# Fitting an antibody to the helices of LYR motif-containing protein 2

How does an antibody grip a surface where oily and charged side chains lie side by side? This largely helical site on LYR motif-containing protein 2, from flowering plants (Mesangiospermae), mixes leucine and methionine with glutamate, arginine and glutamine. Burying the nonpolar groups is generally favorable, but the polar ones need partners to replace the water they lose.

The target sequence is: MVNALDLQSFILRARVLKLYRQALKIAHRAPPQARGELKQSIRQEMEKNSECKDKQKIRYLISEGLERIKQLDEMLDMQGH

The starting antibody Fv is: VH: DVQLQESGPSLVKPSQTLSLTCSVTGDSVSRNSWSWIRKFPGNRLEYMGYVAVFNFKAYNPSLKSRISITRDTSKNQYYLDLNSVTTEDTATYYCANFALLYWGQGTLVTVSA VL: DIVLTQSPATLSVTPGNSVSLSCRASQSIGSYLHWYQQKSHESPRLLIKAASTLVSGIPSRFSGSGSGTDFTLSINSVETEDFGMYFCQQTSNFNQTFGGGTKLEIK

This is the structural model for those sequences.
Amino acid sequence: MVNALDLQSFILRARVLKLYRQALKIAHRAPPQARGELKQSIRQEMEKNSECKDKQKIRYLISEGLERIKQLDEMLDMQGH
Amino acid sequence: DVQLQESGPSLVKPSQTLSLTCSVTGDSVSRNSWSWIRKFPGNRLEYMGYVAVFNFKAYNPSLKSRISITRDTSKNQYYLDLNSVTTEDTATYYCANFALLYWGQGTLVTVSA
Amino acid sequence: DIVLTQSPATLSVTPGNSVSLSCRASQSIGSYLHWYQQKSHESPRLLIKAASTLVSGIPSRFSGSGSGTDFTLSINSVETEDFGMYFCQQTSNFNQTFGGGTKLEIK
């Protein structure tokens, strides 16, 4: 039905979307005045990459996404949020 | 280990766009947040804005219609564009990380006819 | 905008004496206030973060205190290398601002 390459691509894309949803959850900690703009920036990047089928690019996005989530968390911590 | 270096013109004419580059070594431009700050004659500092992860941007409201901060991950650089400059934009411009722990040397930009 | 008012504008001190520099915020910023030193022809140097946390590598004669609207940078037994400009900066929102600075000079 679905070959191993198609299934792996589906699983990798689902991981990317999960990372973006995690980033949105962290962004909710931002002060009210900036929260909407921060979430919008994350959603725009998510939408740009949502149709990606390239496995190497998807793996890159997962690796970068983990580091970017860590930095977003640290940035908000530095501002007390 | 993190080093930042500003580059760009030292003289810009009024009404033109001031464009500066910050070259970053020892860290990834795509994985962190990066700032521009300027110091006017008379030693007054102004925080200009930053570009963060996920391409989030925050600008000083006094500059919001004229400023753009962008990055290029392939060159590991980020940029300042300040439109419609006047002599009041004469300052030393610094790039720095978001925490303002690592700073470039600063570059003096004079706006003069 | 959150306005930070530093006082005095200039502070003259004999080396060996202690000084305190004031930073007052126009509204409460919690503890999200940071102190910088800038000597002539140098980039600013972070001294104190989050009102009272000494940055690694900064001499222990520097200390910070305060919260809310009133903040103090203290230098115990000023050394000749300490003369220069001192700035406070707030990060309690995404529109970060600096104070006007205090010049520390030899008496």

All structures and binding outcomes here are computational estimates, and none has been measured. Numbering is sequential along each chain. Antibody residues are marked VH or VL, and unmarked residues belong to the target. Each variant is built on, and compared with, the working design, meaning the best one so far.

## VH Ser30→Gly and VH Ala52→Leu

In CDR-H1, VH Ser30 hydrogen-bonds to Glu64 and, through its backbone, to Arg68. In CDR-H2, VH Ala52 only grazes Met75. What happens when they become glycine and leucine?

The variant is predicted to bind worse and is dropped. Leucine rests against Met75, but glycine keeps neither of serine's bonds. The polar losses may outweigh the added packing, though the two effects cannot be separated.

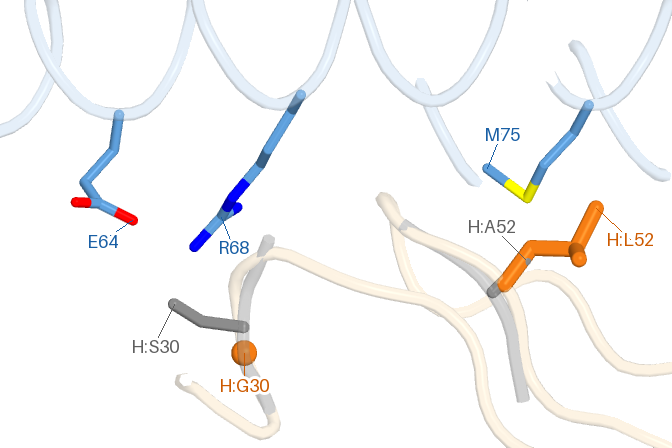
VH Ser30→Gly and VH Ala52→Leu near Glu64, Arg68 and Met75, with old side chains gray, new ones orange and target residues blue. Only one of the repeated predictions is pictured each time, with dashes for its possible hydrogen bonds; the text goes by what most predictions agree on, which may be fewer bonds.

## VL Phe94→Leu

VL Phe94, in CDR-L3, lies against Pro31, Ala34, Leu76 and Gln79. How does leucine compare?

Predicted affinity stays about the same, so the starting design is retained. Leucine keeps only the Ala34 contact, while elsewhere VH Ala52 settles against Met75 and VL Asn93 loses its backbone bond to Gln79. The ring appears dispensable in this setting.

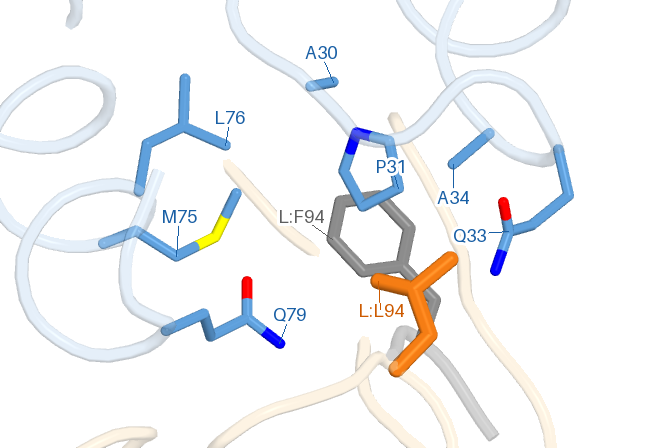
VL Phe94→Leu beside Pro31, Ala34, Leu76 and Gln79.

## VH Phe98→His

VH Phe98, in CDR-H3, presses against Met75, Met78 and Gln79. What does histidine's smaller, polar ring do here?

The modelled interface deteriorates, and phenylalanine stays. Histidine reaches only Met75, and VH Asn32 loses its packing against Gln71. The methionines probably favor a broader, less polar partner.

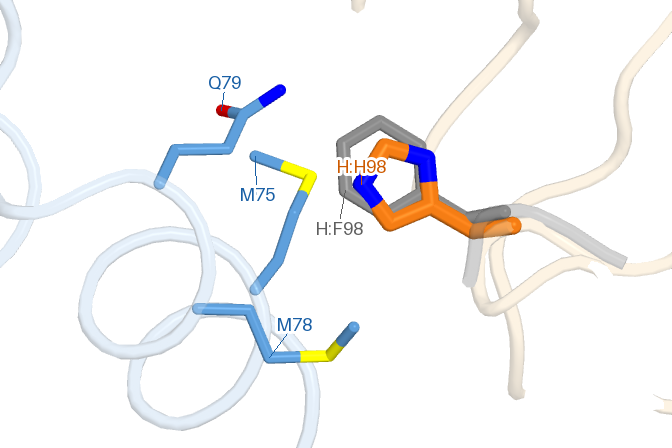
VH Phe98→His with Met75, Met78 and Gln79.

## VL Ser92→Tyr

The backbone of VL Ser92, in CDR-L3, hydrogen-bonds to His81 at the end of the target chain. What follows from placing tyrosine here?

This substitution is predicted to improve binding and enters the working design. Tyrosine lies against Gly80, and their backbones form a hydrogen bond that replaces the one to His81. VH Ala52 also gains contact with Met75, although VL Asn93 loses its bond to Gln79. Glycine leaves its backbone exposed, plausibly offering a good resting place for a flat ring.

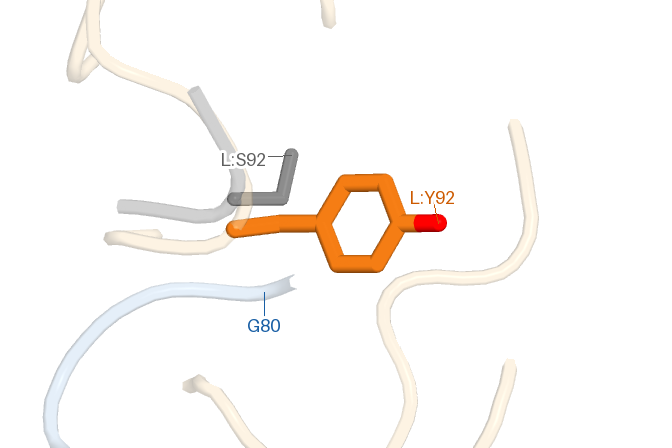
VL Ser92→Tyr next to Gly80.

## VH Phe54→Tyr

VH Phe54, in CDR-H2, nestles among Tyr20, Ala23, Ile42, Arg68 and Leu72. What difference does tyrosine's hydroxyl make?

Predicted affinity rises, and the tyrosine is carried forward. The ring keeps its neighbors except Leu72 and gains no clear hydrogen bond, so the contacts do not explain the gain. A hydroxyl may simply suit the partly polar surroundings.

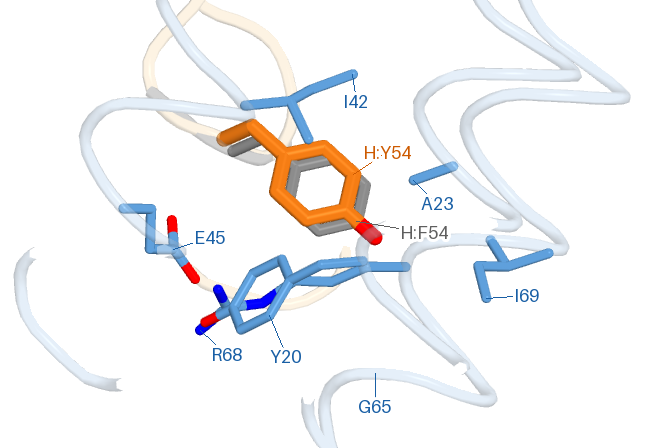
VH Phe54→Tyr among Tyr20, Ala23, Ile42, Glu45 and Arg68.

## VL Ile29→Val and VL Thr91→Gly

VL Ile29, in CDR-L1, has no lasting contact with the target, while VL Thr91, in CDR-L3, hydrogen-bonds to the Met78 backbone. What comes of trimming them to valine and glycine?

The modelled interface improves, and both substitutions join the working design. Valine remains out of contact, and glycine only brushes Met78 and Gln79. The gains appear elsewhere: VH Asn32 hydrogen-bonds to Gln71, VH Tyr54 reaches Leu72, and the VL Asn93 backbone bonds to that of Gln79, although VL Tyr32 lets go of Gln79. Less bulk may let the loops settle better, but neither substitution can be credited alone.

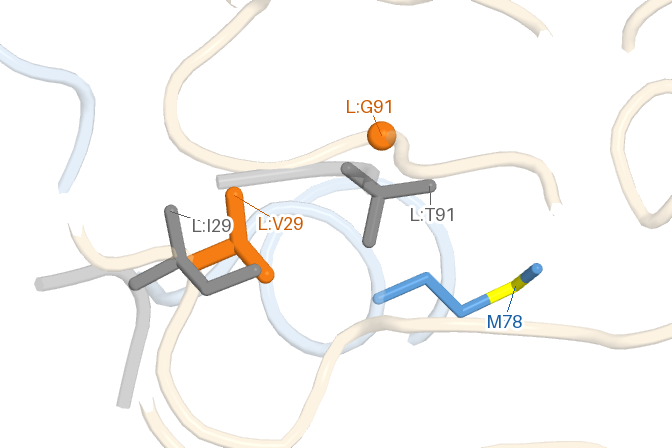
VL Thr91→Gly and VL Ile29→Val, shown with Met78.

## VL Tyr32→Phe

VL Tyr32, in CDR-L1, now leans on Met78 and Gly80. Does it matter if phenylalanine takes its place?

Predicted binding is essentially unchanged, and the working design keeps tyrosine. Phenylalanine makes the same contacts, suggesting that the hydroxyl contributes little.

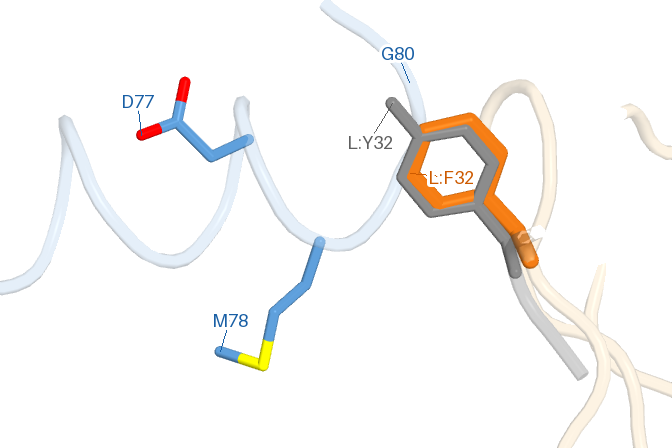
VL Tyr32→Phe near Asp77, Met78 and Gly80.

## VH Arg31→Tyr and VL Tyr32→Asn

VH Arg31, in CDR-H1, forms a salt bridge with Glu64, hydrogen-bonds to Ser63 and lies along Glu67. VL Tyr32 covers Met78 and Gly80. How do tyrosine and asparagine, respectively, fare?

The pair is predicted to weaken binding greatly and is discarded. VH Tyr31 touches Glu64, Glu67 and Arg68 but cannot form the salt bridge, and neighboring VH Ser30 loses its hydrogen bonds. VL Asn32 bonds to the backbones of Met78 and Gln79. Those new bonds apparently fail to offset the lost charge pairing and ring packing.

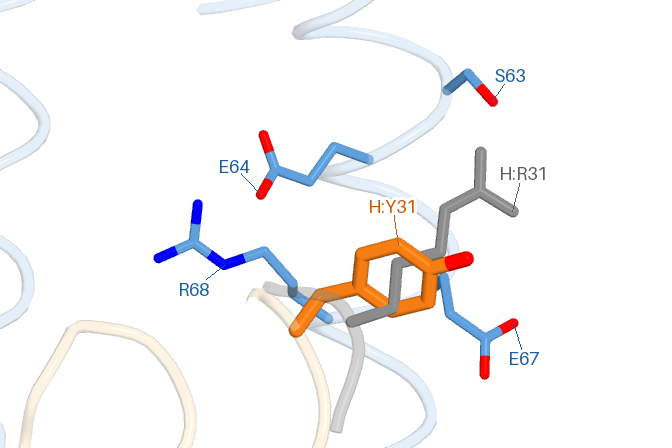
VH Arg31→Tyr alongside Ser63, Glu64, Glu67 and Arg68.

## VH Tyr54→Thr and VL Phe94→Met

VH Tyr54 sits among Tyr20, Ala23, Ile42, Arg68 and Leu72, while VL Phe94 covers a patch including Pro31, Ala34 and Leu76. What if threonine and methionine replace these rings?

Predicted affinity falls sharply, and neither is kept. The antibody cannot be placed reliably on the target, so its new contacts are unknown. Since leucine was tolerated at VL position 94, losing the VH ring is the likelier cause, but this variant does not isolate it.

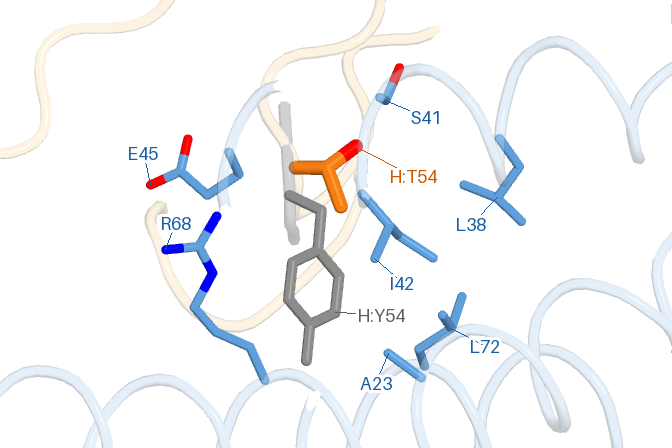
VH Tyr54→Thr with Ala23, Leu38, Ile42, Arg68 and Leu72.

## VH Phe98→Tyr and VL Gly91→Thr

VH Phe98 contacts Met75, Met78 and Gln79, and VL Gly91 skims the last two. What is the effect of adding a hydroxyl to the ring while restoring threonine?

This variant is predicted to bind far worse and is set aside. Tyrosine keeps the ring's contacts and hydrogen-bonds to Gln79, and threonine again bonds to the Met78 backbone. However, VH Tyr54 loses Leu72, VL Tyr92 lifts off Gly80, and VL Asn93 loses its backbone bond to Gln79. The local bonds may come at the expense of the wider fit.

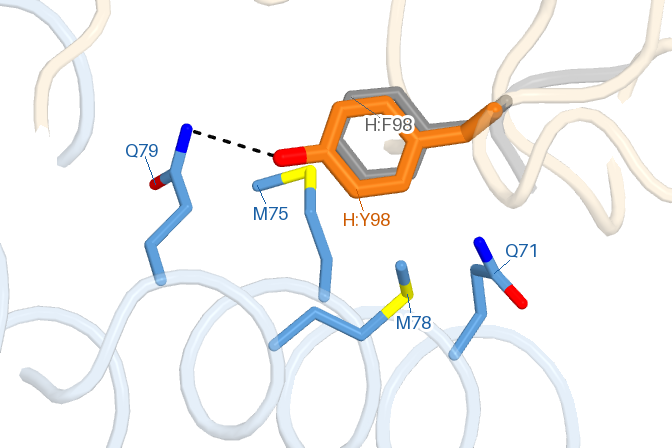
VH Phe98→Tyr facing Gln71, Met75, Met78 and Gln79.

## VH Phe98→Trp

How does tryptophan's larger ring system perform where VH Phe98 meets Met75, Met78 and Gln79?

It is predicted to impair binding, so phenylalanine remains. Tryptophan touches the same residues, but VH Asn32 loses its bond to Gln71, VH Tyr54 loses Leu72, and VH Ala99 loses Met78. The extra bulk probably nudges other parts of the antibody out of position.

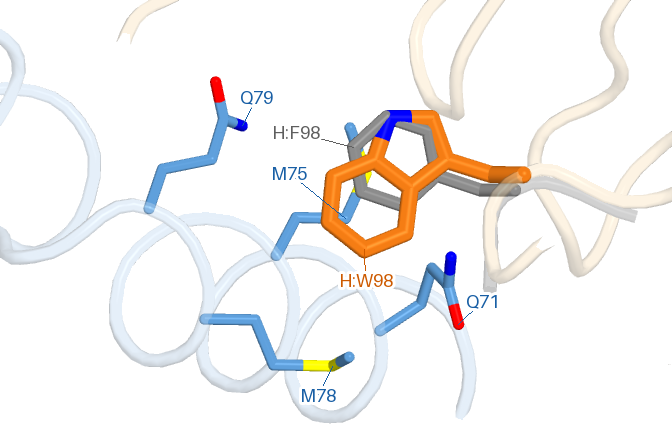
VH Phe98→Trp beside Gln71, Met75, Met78 and Gln79.

## VH Tyr50→Leu and VL Phe94→Tyr

VH Tyr50, in CDR-H2, rests on Met75 and hydrogen-bonds to Gln79. VL Phe94 touches Ala30, Pro31, Ala34, Leu76, Gln79 and His81. What happens with leucine at the first position and tyrosine at the second?

The modelled interface deteriorates markedly, and the working design stands. Leucine makes no stable contact. The new tyrosine reaches Met75 and hydrogen-bonds to Gln79 but gives up Ala30, Leu76 and His81. It may be shifting toward the vacated space at the cost of its own patch.

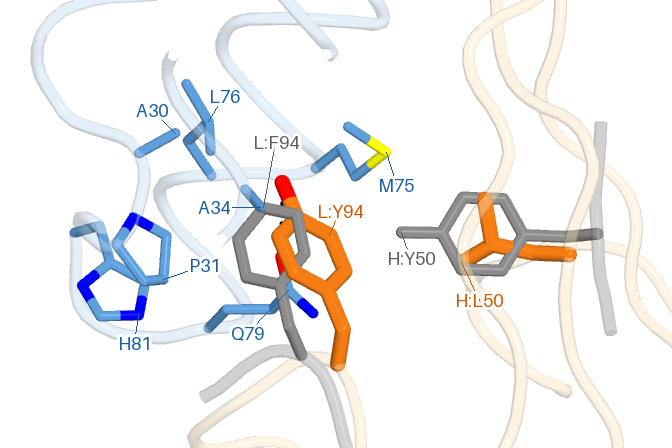
VL Phe94→Tyr and VH Tyr50→Leu around Pro31, Ala34, Met75, Leu76 and Gln79.

## VH Phe98→Pro

Proline's side chain closes back onto its own backbone. What does it do in place of VH Phe98, the partner of Met75, Met78 and Gln79?

Predicted affinity falls steeply, and the substitution is rejected. Proline has no lasting hold on the target, and CDR-H1 loses contacts with Glu64, Arg68 and Gln71. Removing the aromatic surface while constraining the loop likely accounts for the damage.

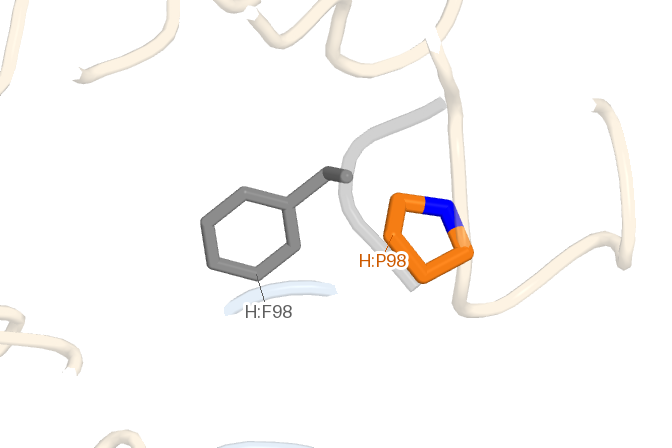
VH Phe98→Pro, with the earlier antibody overlaid on the new pose and no target residue near enough to draw.

## VH Ser33→Leu

VH Ser33, in CDR-H1, lies just within reach of Gln71 and Met75. How does a longer, nonpolar leucine change things?

The variant is predicted to bind much worse, so serine stays. Leucine does meet Met75, and VH Phe56 gains Ser41, but VH Ser30 loses its hydrogen bonds and VH Arg31 its packing against Glu64. Making room for leucine seems to displace the neighboring part of the loop.

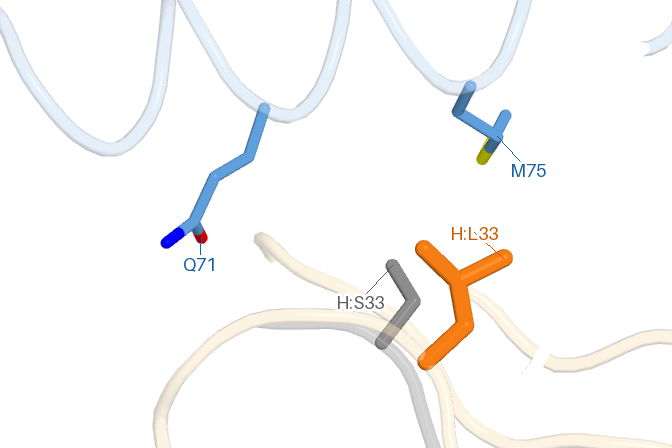
VH Ser33→Leu near Gln71 and Met75.

## VH Tyr54→Phe and VH Asn55→Ala

VH Tyr54 is surrounded by Tyr20, Ala23, Ile42, Arg68 and Leu72, while VH Asn55 hardly reaches Ser41. What results from removing their polar groups with phenylalanine and alanine?

Together they are predicted to weaken binding and are not adopted. The contacts are unchanged and offer no explanation. The result agrees with the earlier preference for tyrosine at VH position 54, though alanine may contribute too.

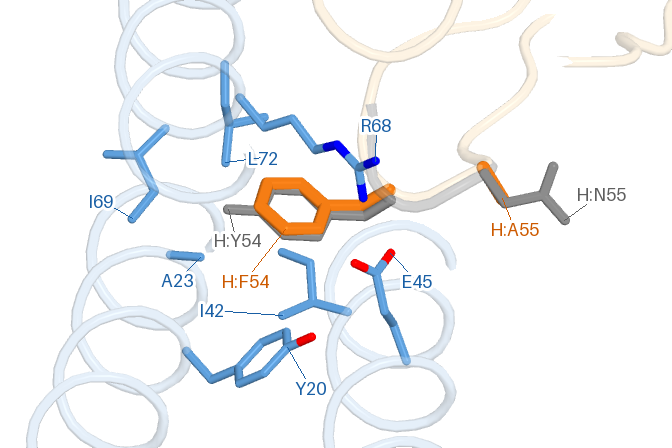
VH Tyr54→Phe and VH Asn55→Ala with Tyr20, Ala23, Ile42, Arg68 and Leu72.

## VH Ser33→Gly and VH Ala99→Pro

VH Ser33 lightly brushes Gln71 and Met75, and VH Ala99, in CDR-H3, sits against Met78. How does the interface respond to glycine and proline, respectively?

The combination is predicted to impair binding severely and is left behind. Glycine falls out of contact, while proline still meets Met78. Again VH Ser30 loses its hydrogen bonds and VH Arg31 its packing against Glu64. Both substitutions alter backbone flexibility, so either could be reshaping the loops.

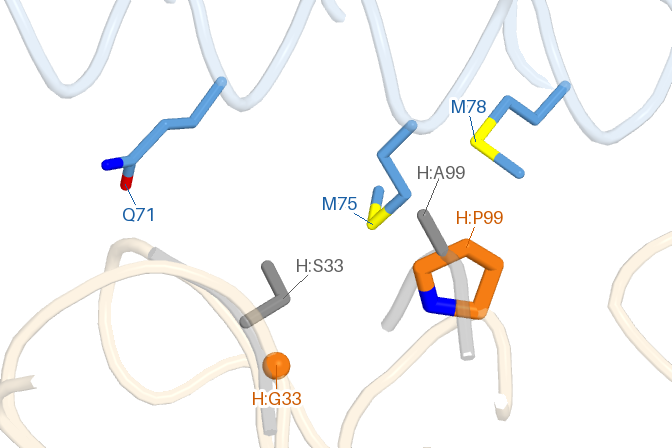
VH Ala99→Pro and VH Ser33→Gly beside Gln71, Met75 and Met78.

## VH Arg31→Lys

VH Arg31 pairs with Glu64, touches Glu67 and hydrogen-bonds to Ser63. How does lysine, with the same charge, compare?

Predicted affinity falls, and arginine is retained. Lysine preserves the salt bridge and packing but misses Ser63, and VH Ser30 loses its backbone bond to Arg68. Arginine's branched, hydrogen-bonding tip appears to offer something beyond charge.

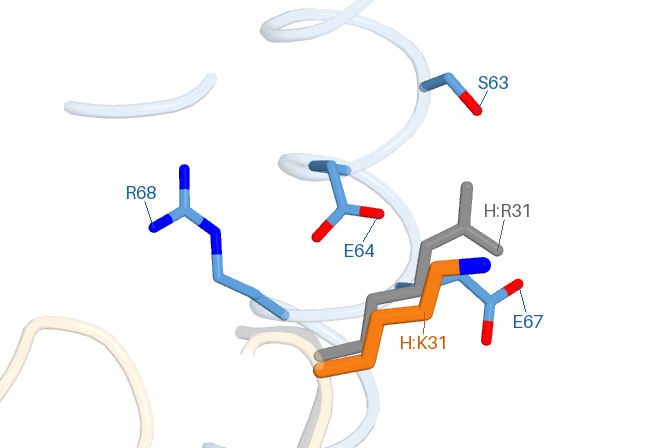
VH Arg31→Lys near Ser63, Glu64, Glu67 and Arg68.

## VH Ser28→Asn and VH Ala99→Asp

VH Ser28, in CDR-H1, makes only glancing contact with Glu64, while VH Ala99 rests on Met78. What do asparagine and aspartate bring to these positions?

The variant is predicted to bind worse and is not kept. Both new residues have the same contacts as the old, leaving the cause unclear. One possibility is the cost of drawing a charged aspartate out of water beside a nonpolar methionine.

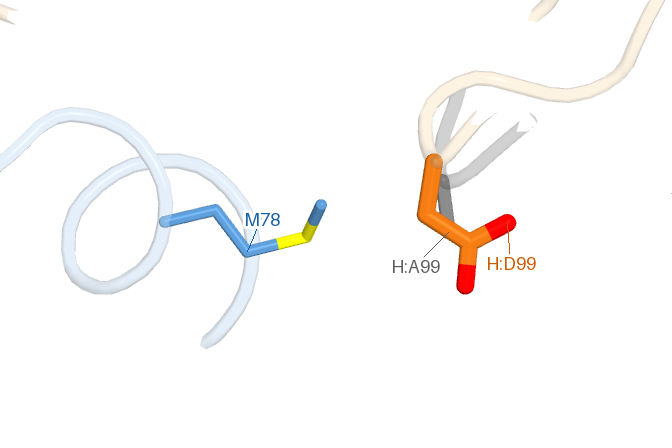
VH Ala99→Asp next to Met78.

## The resulting design

The best design carries VH Phe54→Tyr together with VL Ile29→Val, VL Thr91→Gly and VL Ser92→Tyr. It is predicted to bind far better than the starting antibody, and its interface is modelled with confidence.

Its sequence is: VH: DVQLQESGPSLVKPSQTLSLTCSVTGDSVSRNSWSWIRKFPGNRLEYMGYVAVYNFKAYNPSLKSRISITRDTSKNQYYLDLNSVTTEDTATYYCANFALLYWGQGTLVTVSA VL: DIVLTQSPATLSVTPGNSVSLSCRASQSVGSYLHWYQQKSHESPRLLIKAASTLVSGIPSRFSGSGSGTDFTLSINSVETEDFGMYFCQQGYNFNQTFGGGTKLEIK

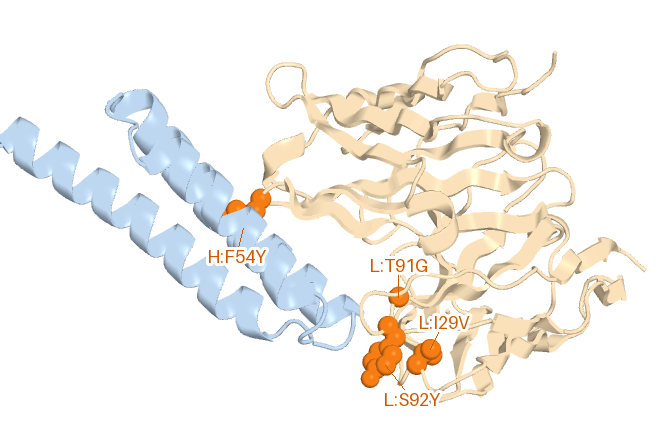
The final complex, with the target pale blue, the antibody pale orange and side chains that differ from the start as orange spheres.

## What this target wants from a binder

The predictions favor well-fitted aromatic rings on the nonpolar patches. Tyrosine is preferred at VH position 54, among Tyr20, Ala23, Ile42, Arg68 and Leu72. At VH position 98, against Met75 and Met78, phenylalanine outperforms histidine, tryptophan and especially proline. VH Tyr50 and VH Ala99 complete the cover over those methionines, although they were changed only in pairs.

On the polar stretch, the models favor VH Arg31 facing Ser63 and Glu64, supported by hydrogen bonds from VH Ser30 and VH Asn32, with serine kept at VH position 33.

At the target's tail, they favor VL Tyr92 against Gly80 and the compact combination of VL Gly91 and VL Val29. There is some latitude nearby, since VL position 32 tolerates phenylalanine and VL position 94 tolerates leucine, at least in the starting design.

The predictions argue against removing the central VH rings, crowding CDR-H1 or putting proline in CDR-H3. They also suggest judging each new hydrogen bond or nonpolar contact by what it displaces elsewhere in the interface.